Engineer: The site on this EthD family reductase combines an alanine-rich helical face, scattered charges and a strand offering backbone hydrogen bonds. How does a nanobody satisfy greasy and polar groups so close together?

The target is: MMLKIMSMLKRNDDMTLDEFRKWAQLRHPRIAAEIPGLVAYKVNVCLTDDPARPYDAVNELWFESDAARVHGFAAKAGRDAAADVAAHCRTRTHLLVAELEVIRGPR

The starting nanobody is: EVQLVESGGGLVQTGDSLRLSCAASGSTFDVLLWAWFRQAPGKQRELVARVAGSGATDYADFAKVRFTISRDTAKQTVYLQMSSLRPEDTAVYYCAVMDLSSTYWGQGTQVTVSS

A model of the two together, with the target as the first chain:
């Protein structure tokens, strides 16, 4: 059964939102896309900066299964991705979610 | 939930050694990595060393010769042995534990290396 997770990130205090966006969109995906069992991956960075906001990004990751998620993060590529996040973000939180499509998405 | 308590920082002289400790409390099931990061004033946070649940270690280039990461699994503790310290090693050192869902941070311990 395919599994979706939400990955919620808050950047380190020494980064601007623009620096974070470049890392999240241009650099980190090269590492994270190598995680075994990851079948889809969307990066969602906040459009505007608000210091009170708890996160700068809420990314979506889909794995083949929960076992694939566990294996993928434990593999070297998954550990590299986790460490790269830790180098750029003070907060990393994953939520395993059940998705319900209430209104069909855009074409 | 994991809580981390760091110790061992301080003021030392160039050439000294120092051992940092980080004790974890709470659940440590499914730990991907234990790691030490550091951050000097005006610089970005950087990885120093990490050890996987499997025991595999990895080091930043500046740390490969002078620093050693190790674990005491029974005590849920990770160490960073630092040798031949230099003024450029001056930073706040942070312990991190990364599991499948989260990264947990210590509050940091200051290491200051004087000339």
């Amino acid at each position: 059964m395919m599994l979706k997770i939400m990955s919620m990130l808050k950047r380190n205090d020494d980064m601007t939102l623009d620096e974070f966006r470049k890392w999240a969109q241009l650099r980190h995906p090269r590492i994270a896309a190598e995680i075994p069992g990851l079948v889809a991956y969307k990066v969602n960075v906040c459009l505007t900066d608000d210091p009170a906001r708890p996160y700068d990004a809420v990314n979506e990751l889909w794995f083949e299964s929960d076992a694939a998620r566990v294996h993928g993060f434990a593999a070297k590529a998954g550990r590299d991705a986790a460490a790269d996040v830790a180098a750029h973000c003070r907060t990393r939180t994953h939520l395993l979610v059940a998705e319900l499509e209430v209104i069909r998405g855009p074409r | 939930e994991v809580q981390l308590v760091e110790s061992g920082g301080g003021l030392v002289q160039t050439g000294d050694s120092l051992r940092l400790s980080c004790a974890a409390s709470g659940s440590t099931f499914d730990v991907l990595l234990w790691a030490w990061f550091r951050q000097a004033p005006g610089k970005q946070r950087e990885l120093v060393a990490r050890v996987a649940g499997s025991g595999a270690t990895d080091y930043a280039d500046f740390a490969k010769v002078r620093f050693t990461i190790s674990r005491d699994t029974a005590k849920q503790t990770v160490y960073l042995q630092m040798s031949s310290l230099r003024p450029e090693d001056t930073a706040v050192y942070y312990c991190a534990v990364m599991d499948l869902s989260s990264t947990y941070w210590g509050q940091g311990t200051q290491v200051t290396v004087s000339s």

Analyst: All structures and outcomes here are computed predictions, untested by experiment. Numbering runs sequentially along each chain, without an antibody scheme. Each round starts from the best design so far and is judged against it.

Initially, binder CDR3 residues 99 to 103 hydrogen-bond through their backbone to the target strand at Arg92 and His94. Binder Leu32, Leu33, Phe37, Arg50, Ala52, Met98, Leu100 and Trp105 meet the helical face.

Engineer: Will the target be bound less tightly after Ser102→Ala in CDR3?

Analyst: No, the prediction is tighter binding, so the mutation is kept. Both residues bond to target Arg92 through their backbone. The hydroxyl looks dispensable, but the contacts don't explain the gain.

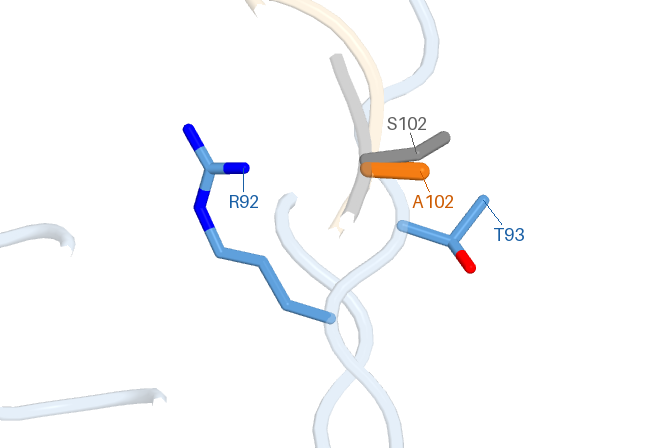
Ser102→Ala beside target Arg92 and Thr93, with the old side chain gray, the new one orange and target residues blue. The close-ups each come from a single predicted structure, whose polar contacts are dashed; a bond that most other predictions lack is treated as absent in the text.

Engineer: Can Ala52→Lys in CDR2 be regarded as beneficial?

Analyst: No, it is predicted to be highly detrimental. Alanine rests against target Arg79, whereas the lysine variant has no reliable placement. A long, positive side chain may crowd and repel that arginine.

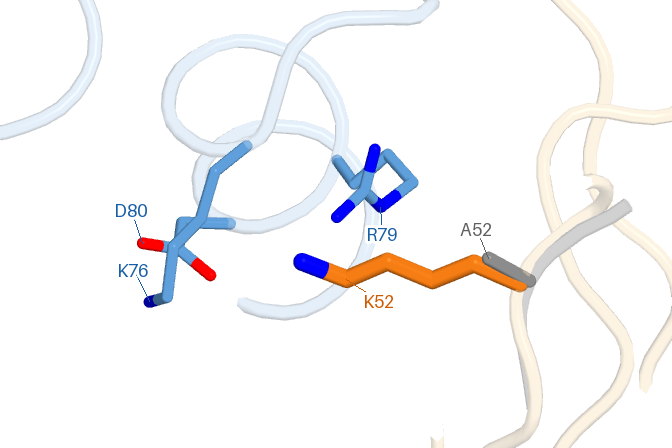
Ala52→Lys laid onto the earlier pose, near target Lys76, Arg79 and Asp80.

Engineer: Should I expect Thr103→Phe in CDR3 to leave binding intact, or change it?

Analyst: Expect a large change for the worse. The ring reaches target Ala82, Val85, Ala86 and Arg92, but binder residues 102 and 103 lose their backbone bonds to Arg92. Accommodating that bulk probably pulls the loop off the strand.

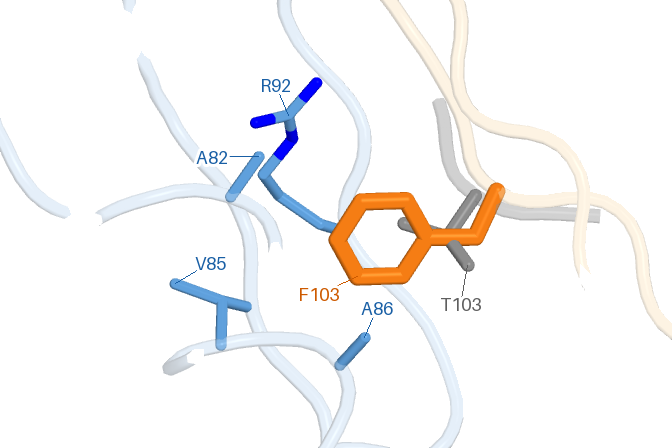
Thr103→Phe with target Ala82, Val85, Ala86 and Arg92.

Engineer: Will binding be weaker after Ala52→Gly together with Leu100→Phe in CDR3?

Analyst: Yes, it is modelled as weaker, and neither is kept. Glycine nearly loses contact with target Arg79. Phenylalanine retains target Phe73 and trades Val70 for packing against Ile5, Arg69, His94 and Leu96. This round cannot separate their effects.

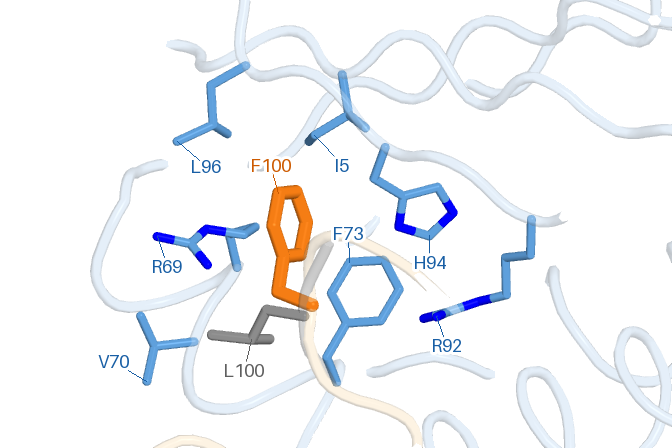
Leu100→Phe among target Ile5, Arg69, Val70, Phe73, His94 and Leu96.

Engineer: Does Ser101→Ile in CDR3 benefit engagement of the target?

Analyst: No, predicted binding suffers greatly. Serine pairs backbone to backbone with target His94, while isoleucine leaves the complex uncertain. A branched, greasy side chain may be hard to accommodate here.

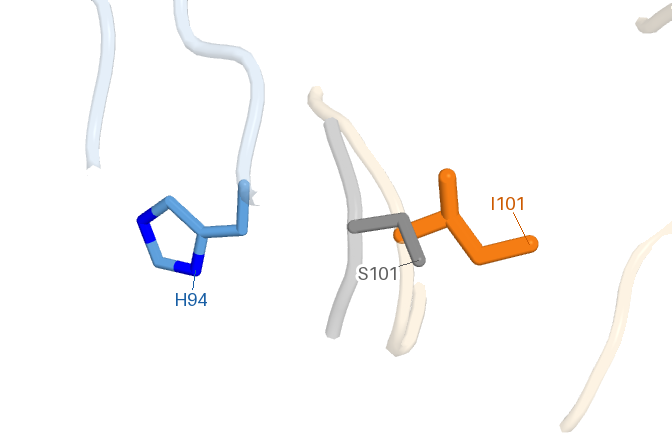
Ser101→Ile laid onto the earlier pose, beside target His94.

Engineer: Does Met98→Arg in CDR3 preserve binding, or alter it?

Analyst: It alters computed binding, much for the worse. Methionine lies against target Ala82, and no dependable arrangement emerges with arginine. This alanine-rich patch probably compensates poorly for burying a charge.

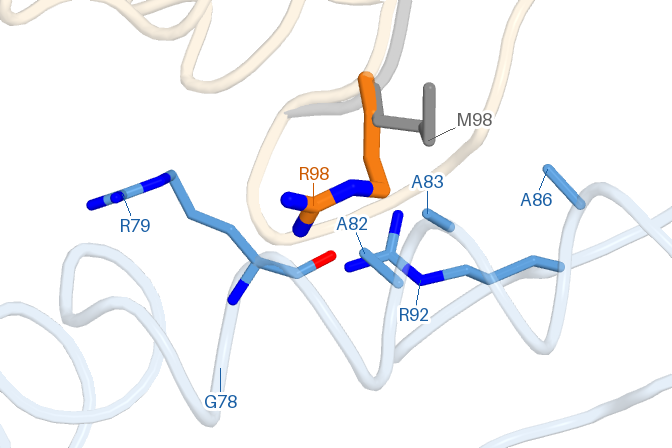
Met98→Arg laid onto the earlier pose, near target Arg79, Ala82, Ala86 and Arg92.

Engineer: Will the target be held less tightly after Thr103→Glu?

Analyst: Yes, far less tightly, by prediction. Threonine pairs with the backbone of target Arg92, but the glutamate variant cannot be placed confidently. Despite that nearby arginine, a carboxylate may sit badly beside target Val85 and Ala86.

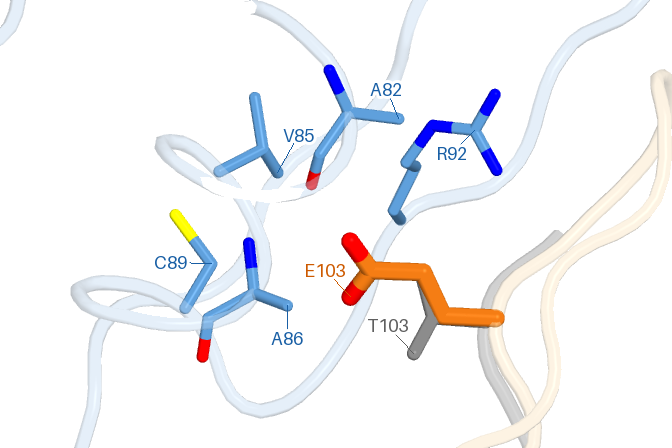
Thr103→Glu laid onto the earlier pose, near target Val85, Ala86 and Arg92.

Engineer: Can Arg50→Leu in CDR2 be counted as helpful?

Analyst: Yes, it is predicted to help, and it joins Ala102 in the best design so far. Arginine forms a salt bridge with target Asp80 but sits near the positive Lys76. Leucine only grazes target Arg79 and Ala83, while binder Asp58 gains a salt bridge to target Lys76, binder Phe37 reaches Ala83, and binder Arg45 bonds to the backbone of target Ala86. Removing the arginine apparently lets its neighbours settle closer.

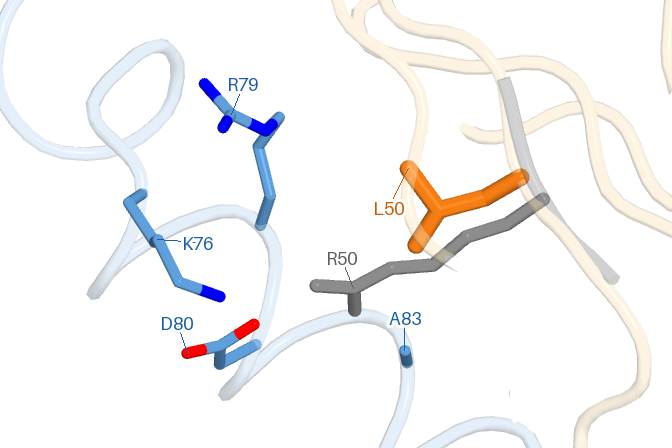
Arg50→Leu with target Lys76, Arg79, Asp80 and Ala83.

Engineer: Should I expect Leu32→Gln in CDR1 to change binding?

Analyst: Expect it to stay about the same, so leucine remains. Both touch target Phe73, and glutamine adds a hydrogen bond to its backbone. That may be offset by binder Met98 losing target Ala86, and binder Leu100 losing Arg69 and Val70.

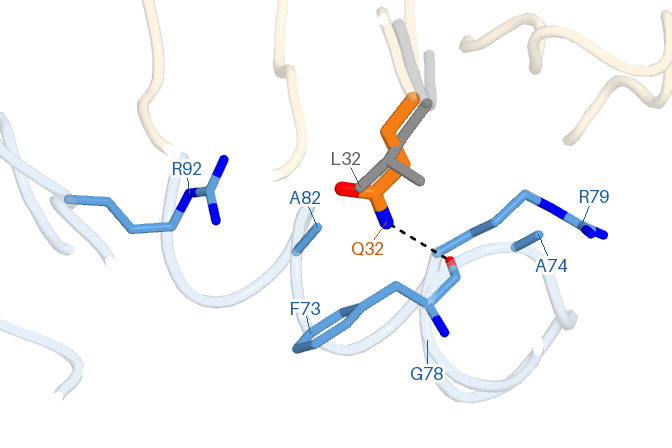
Leu32→Gln near target Phe73, Ala74 and Arg79.

Engineer: Will binding be looser after Leu32→Tyr, Leu50→Arg and Thr103→Ile together?

Analyst: Yes, much looser in the prediction, and the nanobody sits differently. Its residue 32 leaves target Phe73 for Arg27 and His88, while residue 50 moves to target Asp14 and Ala87. Residue 103 exchanges its strand pairing for target Ile31, Asp80, Ala83 and Asp84. No single mutation can be blamed.

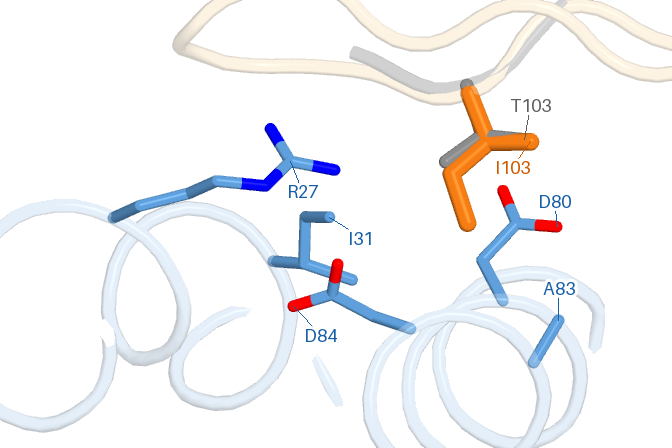
Thr103→Ile with the old binder laid onto the new pose, near target Ile31, Asp80, Ala83 and Asp84.

Engineer: Can Leu100→Val be regarded as beneficial?

Analyst: No, it is computed to be detrimental. Leucine lies against target Arg69, Val70 and Phe73, but of these valine keeps only Arg69. Binder Met98 also loses target Ala86, and binder Thr103 its backbone pairing with Arg92. Valine is probably too short to fill this space.

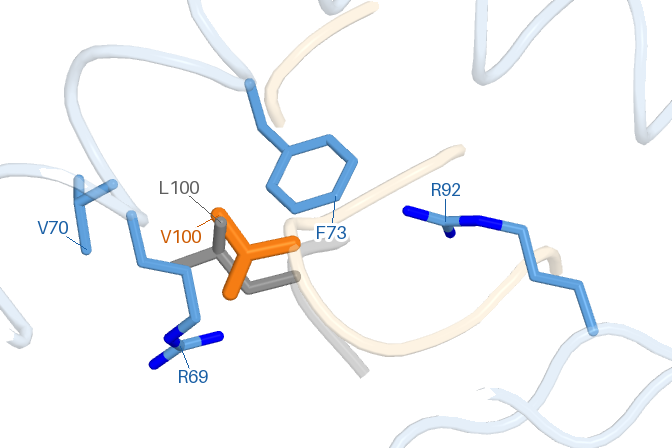
Leu100→Val with target Arg69, Val70, Phe73 and Arg92.

Engineer: Should I expect Leu100→Phe with Ala102→Gln to leave binding intact, or change it?

Analyst: Expect a change for the better, and both carry forward. Phenylalanine gives up target Val70, keeps Arg69 and Phe73, and adds packing against Ile5, His94 and Leu96. Its broad ring plausibly fills the space between helix and strands. Binder Gln102 keeps the backbone bond to target Arg92, although binder Thr103 loses its backbone pairing there. This round alone cannot assign credit.

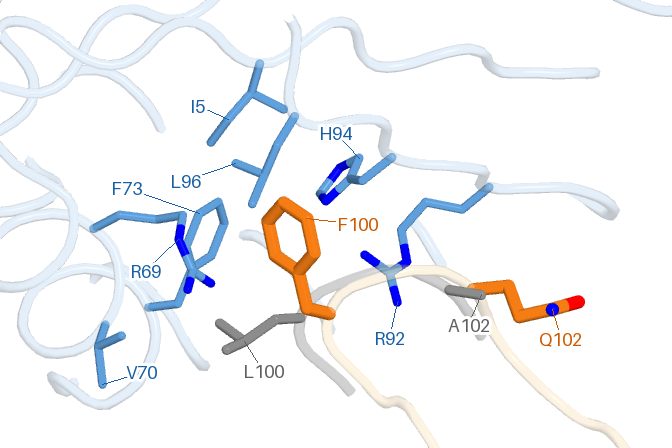
Leu100→Phe and Ala102→Gln with target Ile5, Arg69, Phe73, Arg92, His94 and Leu96.

Engineer: Will the target be bound less tightly after Leu50→Arg alone?

Analyst: Yes, predicted binding is far weaker. Arginine regains its salt bridge with target Asp80, but again sits near Lys76. Binder Phe37 and Leu47 lose target Ala83, and binder Asp58 no longer rests against Lys76. One salt bridge seems not to repay the repulsion and the lost packing around it.

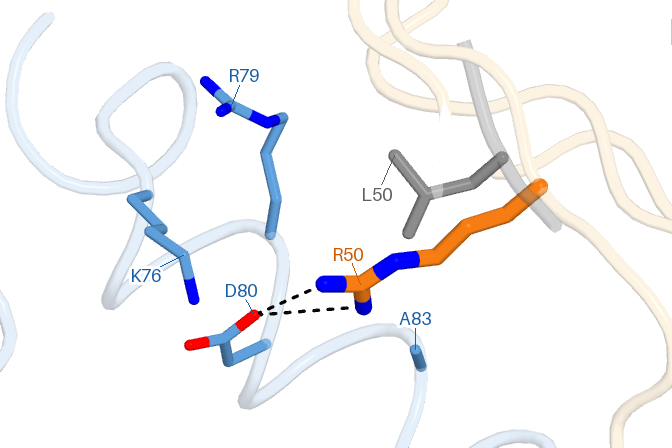
Leu50→Arg with target Lys76, Arg79, Asp80 and Ala83.

Engineer: Is Gln102→Ala helpful for engaging the target?

Analyst: No, it is modelled as inconsequential, and glutamine stays. Either residue bonds to target Arg92 through its backbone. This points to binder Phe100 as the source of the gain it shared with Gln102, and suggests that Gly52 is the liability in the earlier pairing with phenylalanine.

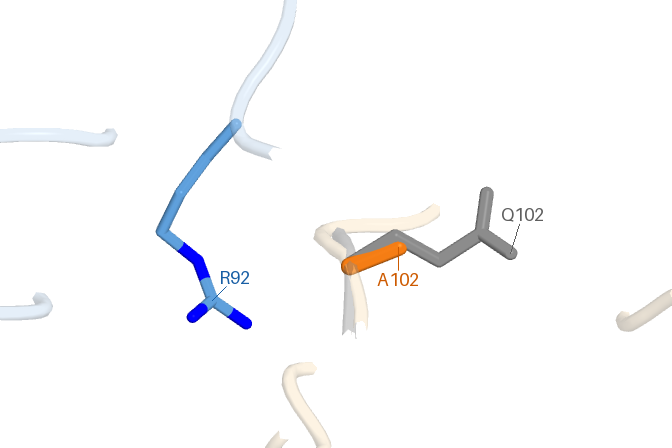
Gln102→Ala beside target Arg92.

Engineer: Do Leu32→Ile and Leu33→Ile in CDR1, together with Thr103→Asn, preserve binding or alter it?

Analyst: They alter predicted binding for the better, and all three are kept. Binder residue 32 goes from brushing target Phe73 to having no lasting contact, while residue 33 stays against target Arg79. Asparagine hydrogen-bonds to target Arg92, as threonine does, and also packs against it.

Elsewhere, binder Arg45 gains bonds to target Asn12 and the Cys89 backbone, and binder Leu50 settles onto Arg79, though binder Asp58 loses its salt bridge to Lys76. The credit belongs to the three mutations as a set.

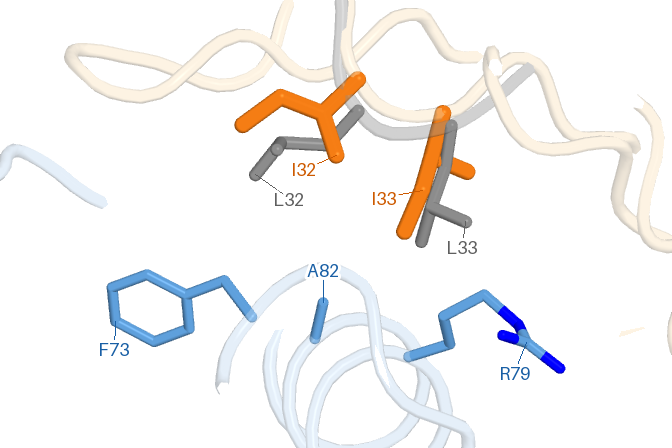
Leu33→Ile and Leu32→Ile near target Phe73, Arg79 and Ala82.

Engineer: Will the target be held less tightly after Gln102→Asp?

Analyst: No, about equally tightly by prediction, so glutamine remains. It now only skims target Arg92, whereas aspartate hydrogen-bonds to target Thr93. That bond may merely replace similar ones with water.

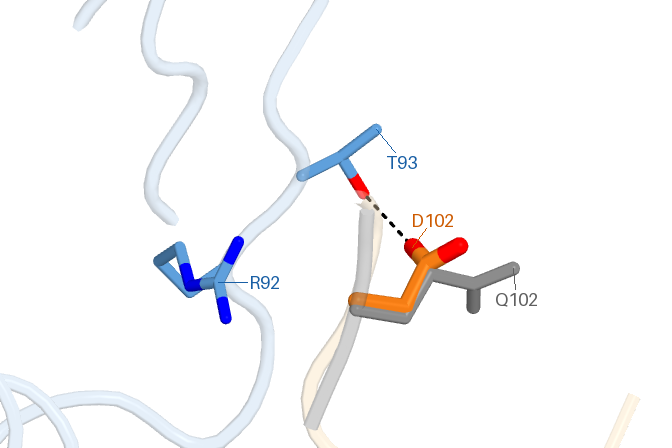
Gln102→Asp beside target Arg92 and Thr93.

Engineer: Can Asp58→Glu in CDR2, with Phe100→Arg, be regarded as beneficial?

Analyst: No, the pair is predicted to be detrimental. Glutamate keeps the salt bridge to target Arg79 and adds one to Lys76, while staying near the negative Asp80. Arginine loses the ring's contacts with target Ile5, Phe73, His94 and Leu96, along with the backbone bonds to the strand, and puts positive charge beside target Arg69. That makes it the likelier cause, though neither mutation is tried alone.

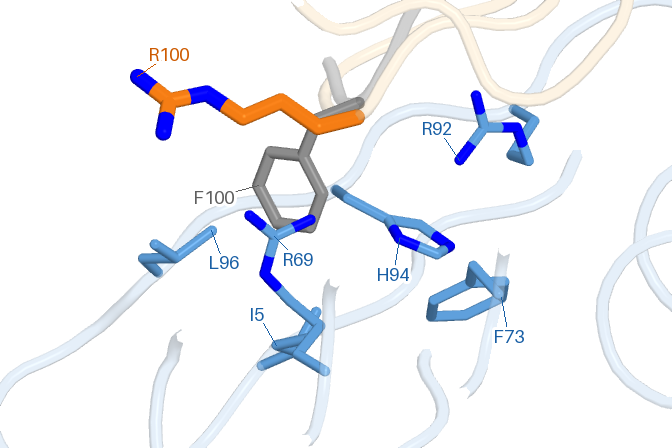
Phe100→Arg among target Ile5, Arg69, Phe73, His94 and Leu96.

Engineer: Should I expect Gln102→Pro to leave binding intact, or change it?

Analyst: Expect it to become much worse. Glutamine has little contact with target Arg92, yet the proline variant finds no trustworthy position on the target. Proline lacks an amide hydrogen and restricts the backbone, so it probably distorts the stretch that pairs with the strand.

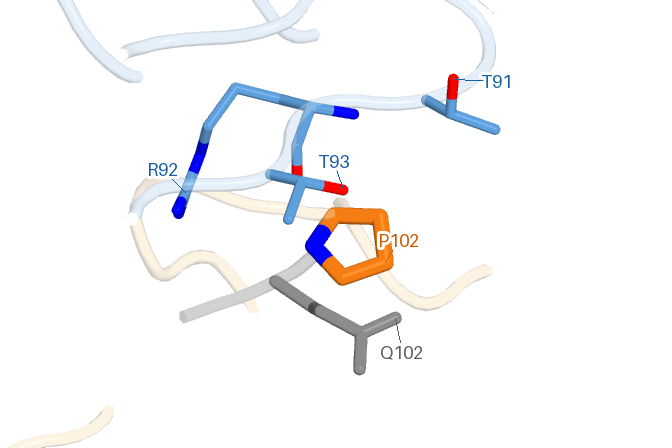
Gln102→Pro laid onto the earlier pose, near target Thr91, Arg92 and Thr93.

Engineer: Will binding be weaker after Ser101→Glu?

Analyst: No, computed binding is about equal, and serine stays. Glutamate keeps the backbone pairing with target His94 and loses the bond to Arg92, while binder Gln102 picks up target Thr93. Since this longer side chain fits, the trouble with isoleucine is more likely its branching or greasiness than its size.

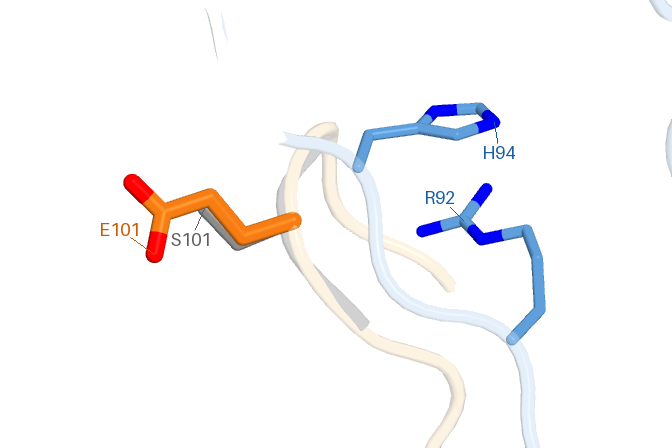
Ser101→Glu beside target Arg92 and His94.

Engineer: Which design is best overall?

Analyst: The one carrying Leu32→Ile, Leu33→Ile, Arg50→Leu, Leu100→Phe, Ser102→Gln and Thr103→Asn. It is predicted to bind far better than the starting nanobody, and its interface is modelled with confidence.

Its sequence is: EVQLVESGGGLVQTGDSLRLSCAASGSTFDVIIWAWFRQAPGKQRELVALVAGSGATDYADFAKVRFTISRDTAKQTVYLQMSSLRPEDTAVYYCAVMDFSQNYWGQGTQVTVSS

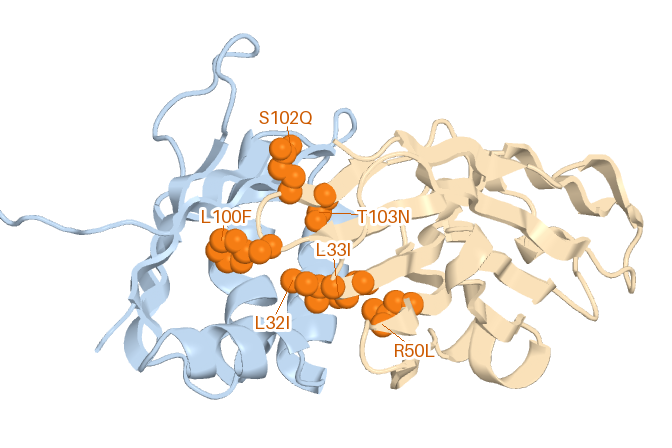
The whole final complex, with the target pale blue, the binder pale orange and side chains that differ from the start as orange spheres.

Engineer: What does this target want from a binder?

Analyst: The predictions favor a CDR3 whose backbone runs along target Arg92 and His94, anchored by a broad hydrophobic side chain at binder position 100. Phenylalanine suits it best among those tried, while valine appears too short and arginine poorly matched. Position 103 does best with a small, neutral, polar residue such as asparagine or threonine. Position 101 accepts serine or glutamate, and 102 accepts alanine, glutamine or aspartate.

Against the helical face, they favor nonpolar binder residues: Ile33, Leu50, Met98 and the small Ala52. Binder Asp58 pairs with target Arg79. The framework also contributes, although no round varies it: Phe37, Leu47 and Trp105 cover the target's alanines, and Gln39, Gln44 and Arg45 supply hydrogen bonds.

The predictions argue against positive charge at binder positions 50, 52 and 98, phenylalanine or glutamate at 103, isoleucine at 101 and proline at 102. A new contact seems worthwhile only when it outweighs the packing and backbone bonds it disturbs.